The target is an AA1-like domain-containing protein from Botryosphaeriaceae.

Target sequence: MYLPTVLAGFFALSAVAMPLSSLEPRDLKCARPGDCNRLLDFTISTPRGNDGQIKVDFTIWDDNKATNATTTCSASWKAGTDGWPQQYTTCDDDEFEWSFSKFNSATEWHMEAAHGYLDSPNFYVRSFFNGTAVDADFKCETDATGTRECSLKPDRVINLRWYASIA

Starting nanobody, numbered sequentially along the chain: EVQLVESGGGLVQTGDSLRLSCAASGSTDGIDYMAWFRQAPGKQRELVARVLSDDTPQYADFAKVRFTISRDTAKQTVYLQMSSLRPEDTAVYYCAVRQGFNYYWGQGTQVTVSS

Folding the sequences together gives this model.
Amino acid sequence: MYLPTVLAGFFALSAVAMPLSSLEPRDLKCARPGDCNRLLDFTISTPRGNDGQIKVDFTIWDDNKATNATTTCSASWKAGTDGWPQQYTTCDDDEFEWSFSKFNSATEWHMEAAHGYLDSPNFYVRSFFNGTAVDADFKCETDATGTRECSLKPDRVINLRWYASIA
Amino acid sequence: EVQLVESGGGLVQTGDSLRLSCAASGSTDGIDYMAWFRQAPGKQRELVARVLSDDTPQYADFAKVRFTISRDTAKQTVYLQMSSLRPEDTAVYYCAVRQGFNYYWGQGTQVTVSS
């Protein structure tokens, strides 16, 4: 979608006046509420020379109609070690859990997430999601202290697709 | 209140196919979706597949290649066609429906896949 100024032609390309994209910008597998958990505002910082902590912060959103819940999640570990969450750890809302099931670098990893919620007042469900981030998802800058910060490119989210539920 | 009756389970060999059926009766207006769950001994009950009110199917990853869910709306019956069965598919299979704020469950049908 897009929209422009006063022009007889057509405006469908990377033009200026486009409507906001859906919450599933590049993956039709997330077409319906609940098909995906989404990572928003993901940032990861790496200290110079492995001298300090790697820190990760993000928002995770489950737009499932039964819950429509959002929380923030974080972790830190000593740079140069395998200290990232390798088993499920909780977010600020403890019904959300996550881990790096694979962590190759700050910008290349695979995440597992789980979210427990009431699908109806008498029916608790725990649903599982996973997804991959690659270098192309991020923009990175190094500050004056040598700390490298990587964050999602504009209008980019990481989709964690649903793959299983237990009840 | 909705009552659910599953049928079609049994003992089969690896590689066989089975079709499970679940007939819903009672107050069936307003069913949001119909689903199949399964529970193997010592495991938690897991969703196999569900069909939404617009007949869109959704499958857990383990099921999406070998299983097909479908619904006959006129009969209020949901089916699970299982192909290329394996011993790990051995479980009690449960039909479930969501209607508004309630879930209703059948009693389950046993599927046993021998090697």
């Amino acid at each position: 979608m897009y929209l422009p100024t006063v022009l007889a032609g057509f405006f469908a390309l990377s033009a200026v006046a486009m409507p906001l994209s859906s919450l599933e910008p590049r993956d039709l597998k997330c077409a319906r509420p609940g098909d995906c958990n989404r990572l928003l505002d993901f940032t990861i910082s790496t200290p110079r020379g492995n001298d300090g902590q790697i820190k990760v912060d993000f928002t995770i959103w489950d737009d499932n109609k039964a819950t429509n819940a959002t929380t923030t999640c974080s972790a830190s570990w000593k740079a140069g070690t395998d200290g990232w969450p390798q088993q499920y750890t909780t977010c600020d809302d403890d019904e959300f859990e996550w881990s790096f099931s694979k962590f190759n670098s700050a910008t290349e990893w695979h995440m597992e997430a789980a979210h427990g919620y009431l699908d109806s007042p008498n029916f608790y469900v725990r649903s599982f999601f996973n997804g991959t981030a690659v270098d192309a998802d991020f923009k990175c800058e190094t500050d004056a202290t040598g700390t490298r910060e990587c964050s999602l490119k504009p209008d980019r989210v990481i989709n964690l697709r649903w793959y299983a539920s237990i009840a | 209140e909705v009552q659910l009756v599953e049928s079609g389970g049994g003992l089969v060999q690896t590689g066989d196919s089975l079709r499970l059926s679940c007939a819903a009766s009672g107050s069936t207006d307003g069913i949001d979706y119909m689903a199949w769950f399964r529970q193997a001994p010592g495991k938690q009950r897991e969703l196999v597949a569900r069909v939404l009110s617009d007949d869109t199917p959704q499958y857990a990853d383990f099921a999406k290649v070998r299983f097909t869910i479908s619904r006959d709306t006129a009969k209020q019956t949901v089916y699970l066609q299982m192909s290329s069965l394996r011993p790990e598919d051995t479980a009690v299979y449960y039909c479930a429906v969501r209607q508004g704020f309630n879930y209703y469950w059948g009693q389950g049908t046993q599927v046993t896949v021998s090697s």

All structures and binding effects described here are inferred by computation, and none has been measured.

The first mutant applies Q58R, F101R and N102Q to the starting nanobody, the initial template. Binder Q58 hydrogen-bonds to target D35, while in CDR3, F101 rests against target P121 and N102 grazes target S120 and N122. The mutations are expected to hurt greatly and are dropped. No reliable binding geometry emerges, so contacts cannot explain the loss.

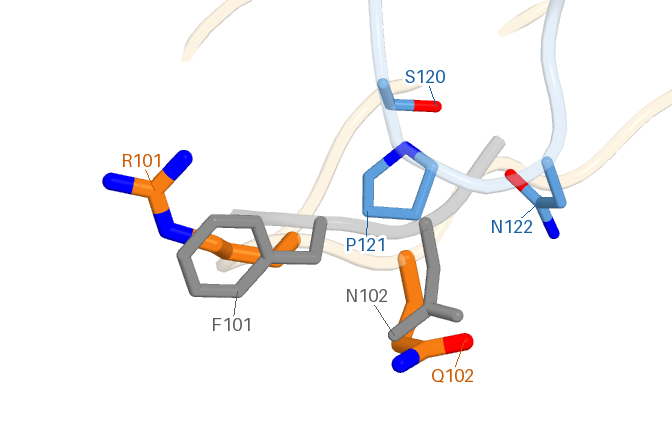
F101R and N102Q, overlaid on the template pose near target S120, P121 and N122, with old side chains gray, new ones orange and target residues blue. These views use one predicted model apiece and draw its polar contacts as dashes; the text counts only contacts that most of the models share.

N102W and Y103F alter the lightly engaged N102 and its neighbor Y103, which hydrogen-bonds to target D119 and lies against target F123. This pair is expected to help and becomes the template. W102 leans on target N122, while F103 keeps the F123 contact and forms a backbone hydrogen bond to N122. The broad indole may supply packing that asparagine cannot.

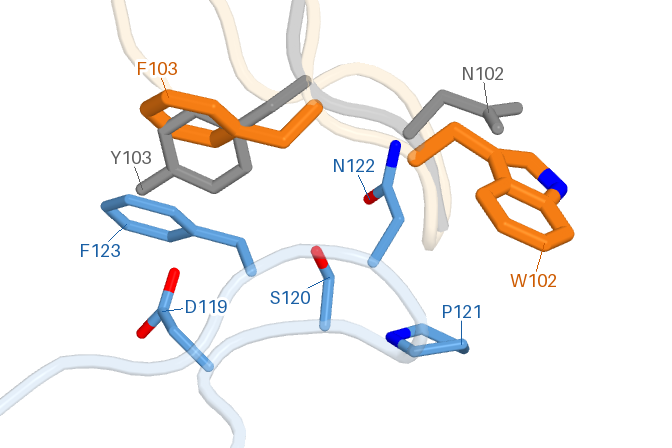
Y103F and N102W beside target D119 through F123.

Q58A, W102R and F103Y replace a glutamine now only brushing target R32 and D35, along with both newly installed aromatics at target N122 and F123. They are expected to hurt badly, and the template stands. R102 only skims target S120. Y103 regains its hydrogen bond to target D119, but binder Y33 and R98 each lose one to that residue, and contacts appear at target R26 and D27. Lost tryptophan packing may contribute, although the rearrangement obscures the cause.

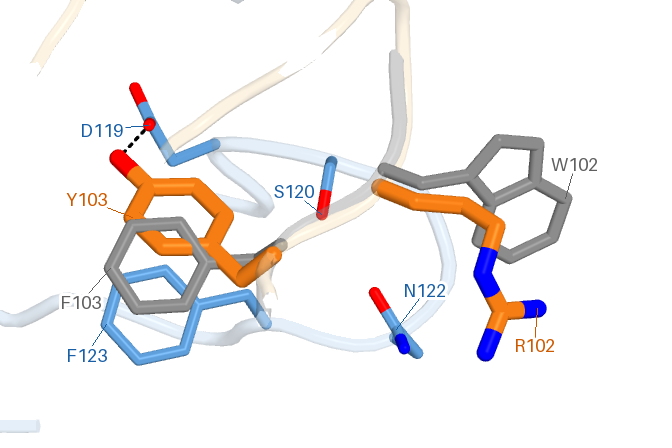
F103Y and W102R near target D119, S120, N122 and F123, with the template overlaid on the mutant pose.

In CDR2, T56R and Y59D change a threonine that contacts and hydrogen-bonds to target R32, and a tyrosine at the fringe of target W162. Expected to hurt severely, they are discarded. R56 puts positive charge beside R32, the pose shifts, and binder W102 and F103 lose their contacts with target N122. Repulsion between the arginines is a plausible cause.

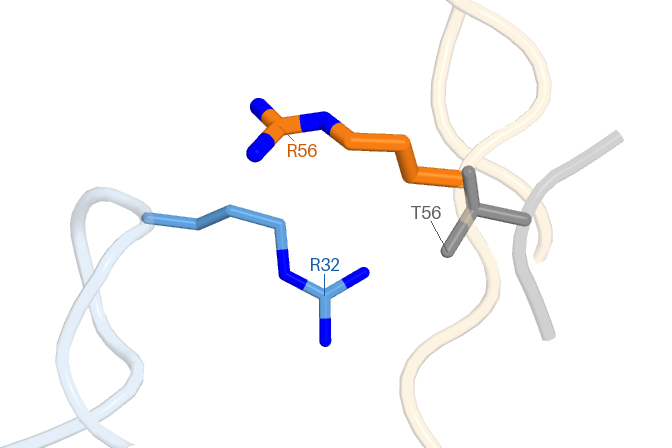
T56R beside target R32.

Y33H and T56N replace two hydrogen-bonding residues, Y33 of CDR1 at target D119 and T56 at target R32. The combination is expected to hurt and is not kept. Both new side chains scarcely reach their partners, and binder F101 leaves target P121. The loss may reflect this general loosening more than any single bond.

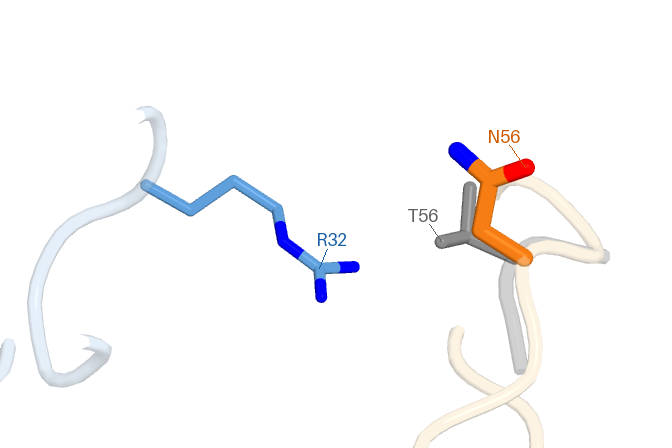
T56N beside target R32.

F101G removes the ring lying on target P121, and F103Y restores a hydroxyl to the residue contacting target N122 and F123. Together they are expected to help, and both carry forward. The G101 backbone hydrogen-bonds to target S120, and Y103 adds packing against target D119 and S120 and a hydrogen bond to D119, though binder Y33 and R98 each lose one. Glycine's flexibility may let CDR3 settle more closely.

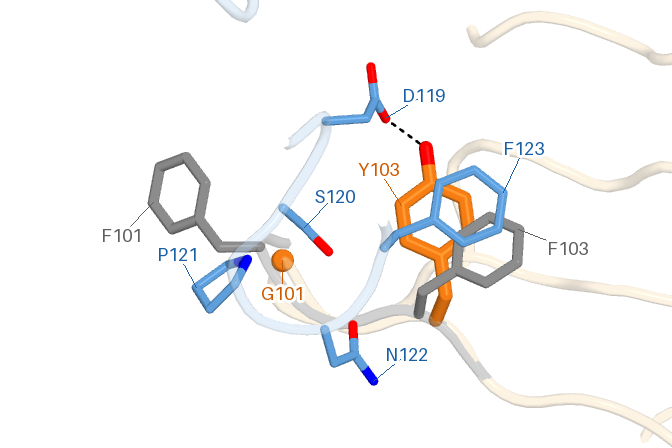
F103Y and F101G beside target D119 through F123.

Y33I, L52F and R98K alter residues that are now largely idle: Y33 has no lasting contact, L52 grazes target R32, and R98 grazes target D119. These mutations are expected to help, giving a new template. F52 lies against R32, and K98 forms a salt bridge with D119 and a hydrogen bond to its backbone. I33 remains unengaged. Charge pairing and a possible cation–π interaction could both contribute, but their shares cannot be separated.

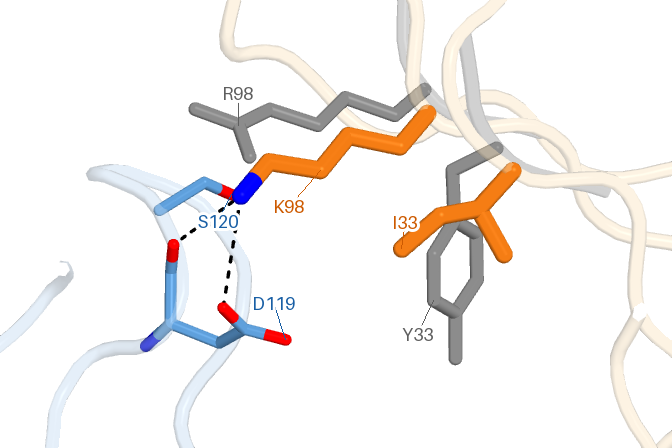
R98K and Y33I with target D119 and S120.

The next mutant combines D54L, T56S and Y103I. In the template, D54 forms a salt bridge with target R32, T56 brushes that arginine, and Y103 engages target D119, S120, N122 and F123. The set is expected to hurt greatly and is dropped. The complex cannot be modelled reliably, so loss of the salt bridge is only a candidate explanation.

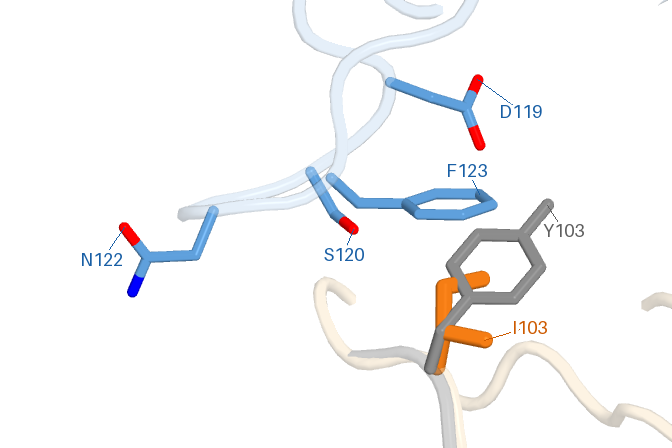
Y103I with target D119, S120, N122 and F123.

R50L, F52E and T56Q all fall in CDR2, where R50 lightly meets target W162, F52 rests on target R32, and T56 skims it. They too are expected to hurt severely, leaving the template unchanged. No dependable pose is found. Glutamate could in principle pair with R32, but any such benefit appears outweighed by losing the ring or by the other mutations.

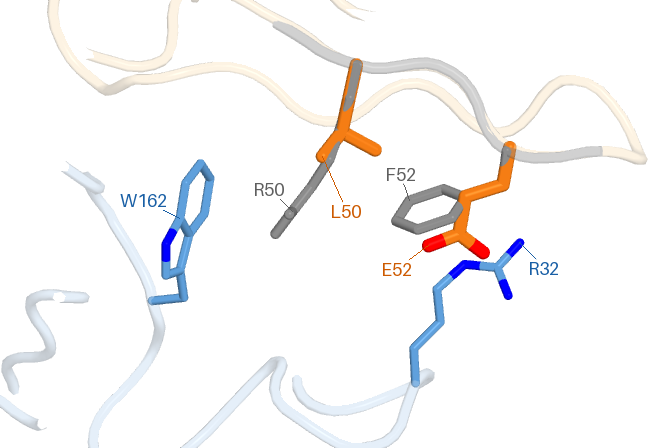
F52E and R50L, overlaid on the template pose near target R32 and W162.

F52I and W102R remove two aromatics, one against target R32 and the other across target P121 and N122. This is expected to hurt, so both rings stay. I52 makes no lasting contact, binder D54 loses its salt bridge to R32, and R102 retains only N122. Flat side chains probably cover these surfaces better.

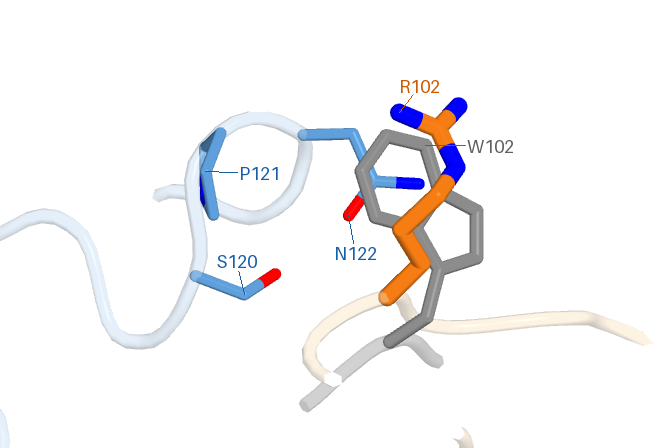
W102R beside target S120, P121 and N122.

F52L returns leucine to the site contacting target R32, while G101M adds a side chain where glycine now just brushes target S120 and P121. The pair is expected to hurt and is set aside. M101 reaches P121 and makes a backbone hydrogen bond to S120, but L52 hardly meets R32, and binder K98 loses both bonds to target D119. The added packing apparently fails to offset these losses.

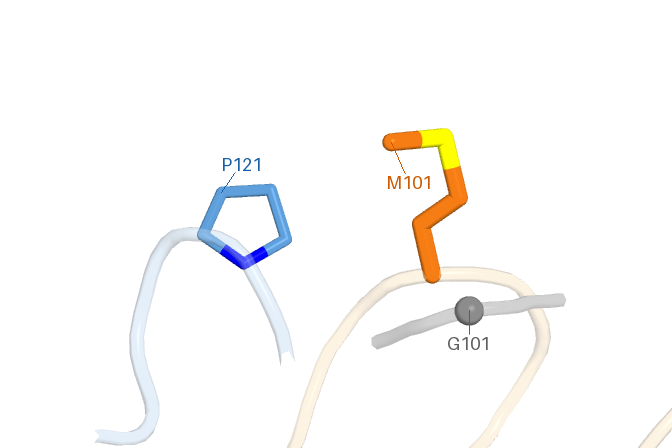
G101M beside target P121.

Y59S and Y103F replace a tyrosine at the edge of target W162 and another hydrogen-bonded to target D119. The expected effect is neutral, and the template is retained. S59 stays peripheral, while F103 loses that bond but still contacts target D119, N122 and F123. The hydroxyl therefore seems dispensable, which suggests that F101G mattered more in the earlier pairing with F103Y.

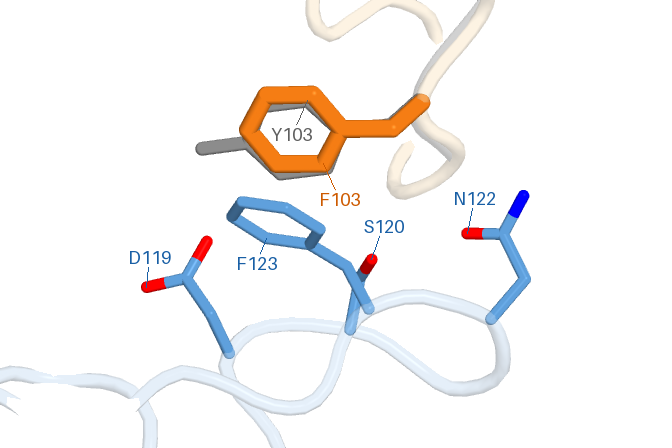
Y103F with target D119, S120, N122 and F123.

T56S and Y103V shrink the threonine skimming target R32 and the tyrosine spanning target D119, S120, N122 and F123. They are expected neither to help nor to hurt appreciably and are not adopted. S56 hydrogen-bonds to R32, V103 keeps the F123 packing and the backbone bond to N122, and binder G101 bonds to S120. These new bonds may compensate for the missing ring. Tolerance of this pair also points to D54L as the likeliest liability in the earlier mutant with T56S and Y103I.

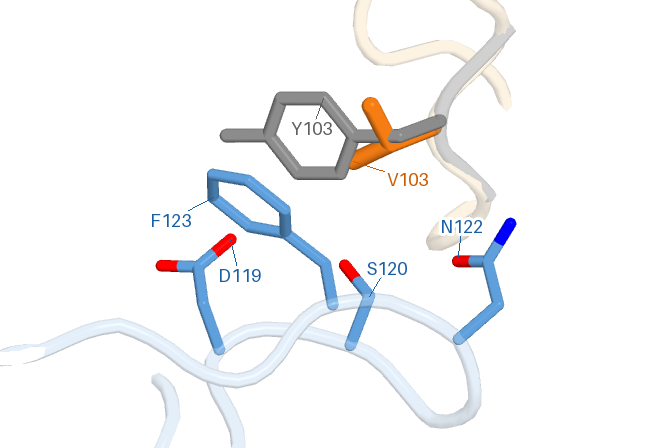
Y103V with target D119, S120, N122 and F123.

F52G and Y103E replace the ring on target R32 and the tyrosine contacting target D119 and F123. This mutant is expected to hurt binding badly and is rejected. G52 scarcely meets R32, and binder D54 loses its salt bridge. E103 still touches F123 but brings negative charge close to D119, so repulsion probably compounds the lost packing.

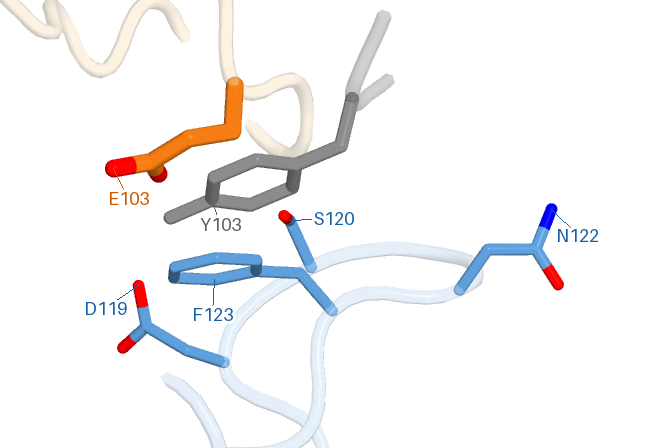
Y103E with target D119, S120, N122 and F123.

R50I, F52Y and G101H change, respectively, a marginal contact with target W162, close packing with target R32, and a light touch on target S120 and P121. The trio is expected to hurt greatly, and the template holds. Without a trustworthy pose, the cause is unresolved. Both mutants that replace binder R50 fare this way, hinting at a role beyond its slight contact, though both also change F52.

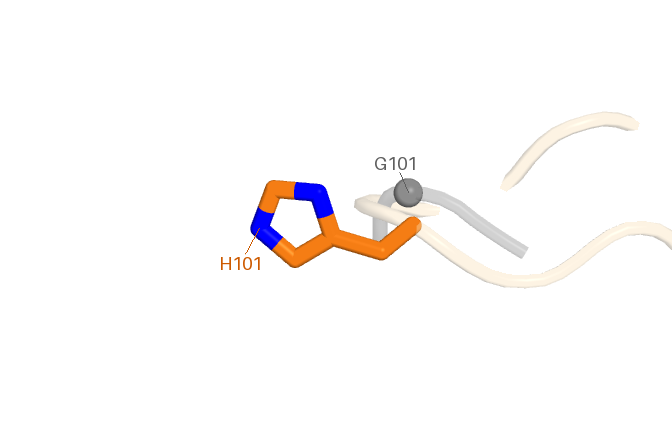
G101H overlaid on the template pose.

F52W and Y59W enlarge the ring against target R32 and the one bordering target W162. Essentially no change is expected, and neither is kept. W52 still lies on R32 and W59 remains marginal, suggesting that phenylalanine already supplies enough aromatic surface at position 52.

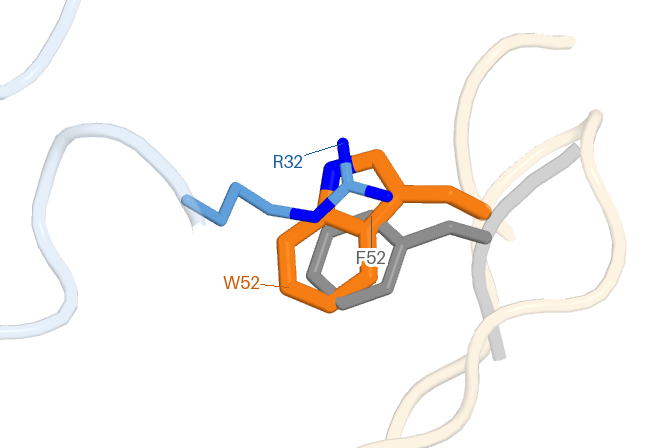
F52W beside target R32.

The best design is the template established by the seventh mutant, carrying Y33I, L52F, R98K, F101G and N102W. Together these mutations are expected to help greatly relative to the start, and the interface is predicted with confidence.

Final sequence: EVQLVESGGGLVQTGDSLRLSCAASGSTDGIDIMAWFRQAPGKQRELVARVFSDDTPQYADFAKVRFTISRDTAKQTVYLQMSSLRPEDTAVYYCAVKQGGWYYWGQGTQVTVSS

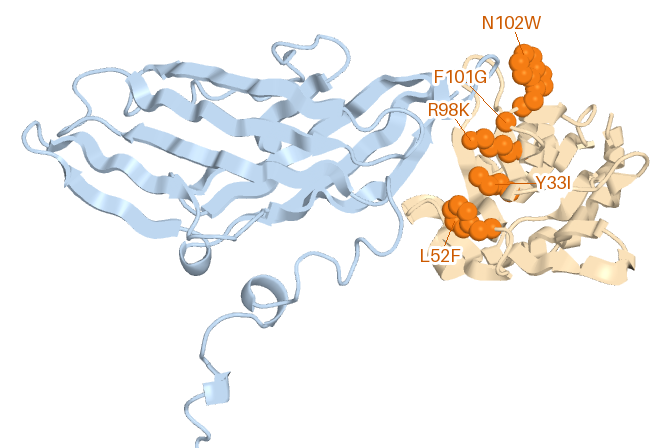
The final complex, with the target pale blue, the binder pale orange and side chains that differ from the start as orange spheres.

The predictions favor a binder that engages target R32 through CDR2 and target D119 through F123 through CDR3. In CDR2, they favor phenylalanine or tryptophan at 52 and aspartate at 54, with Q58 retained for target D35. In CDR3, they favor lysine at 98 to pair with D119, glycine at 101 and tryptophan at 102. Position 103 suits an uncharged side chain against target F123: tyrosine, phenylalanine or, alongside T56S, valine. Binder position 59 accepts both serine and tryptophan. All these preferences are inferred from combined mutations.

Unmutated framework residues carry the rest of the modelled interface. Binder F37 and W105 contact target F123, while binder Q44, R45, L47 and D61 line target R161 through A167, partly through backbone hydrogen bonds. The predictions disfavor positive charge beside target R32, negative charge beside target D119, loss of the binder's rings at 52 or 102 and, less certainly, hydrophobic replacements for binder R50 or D54.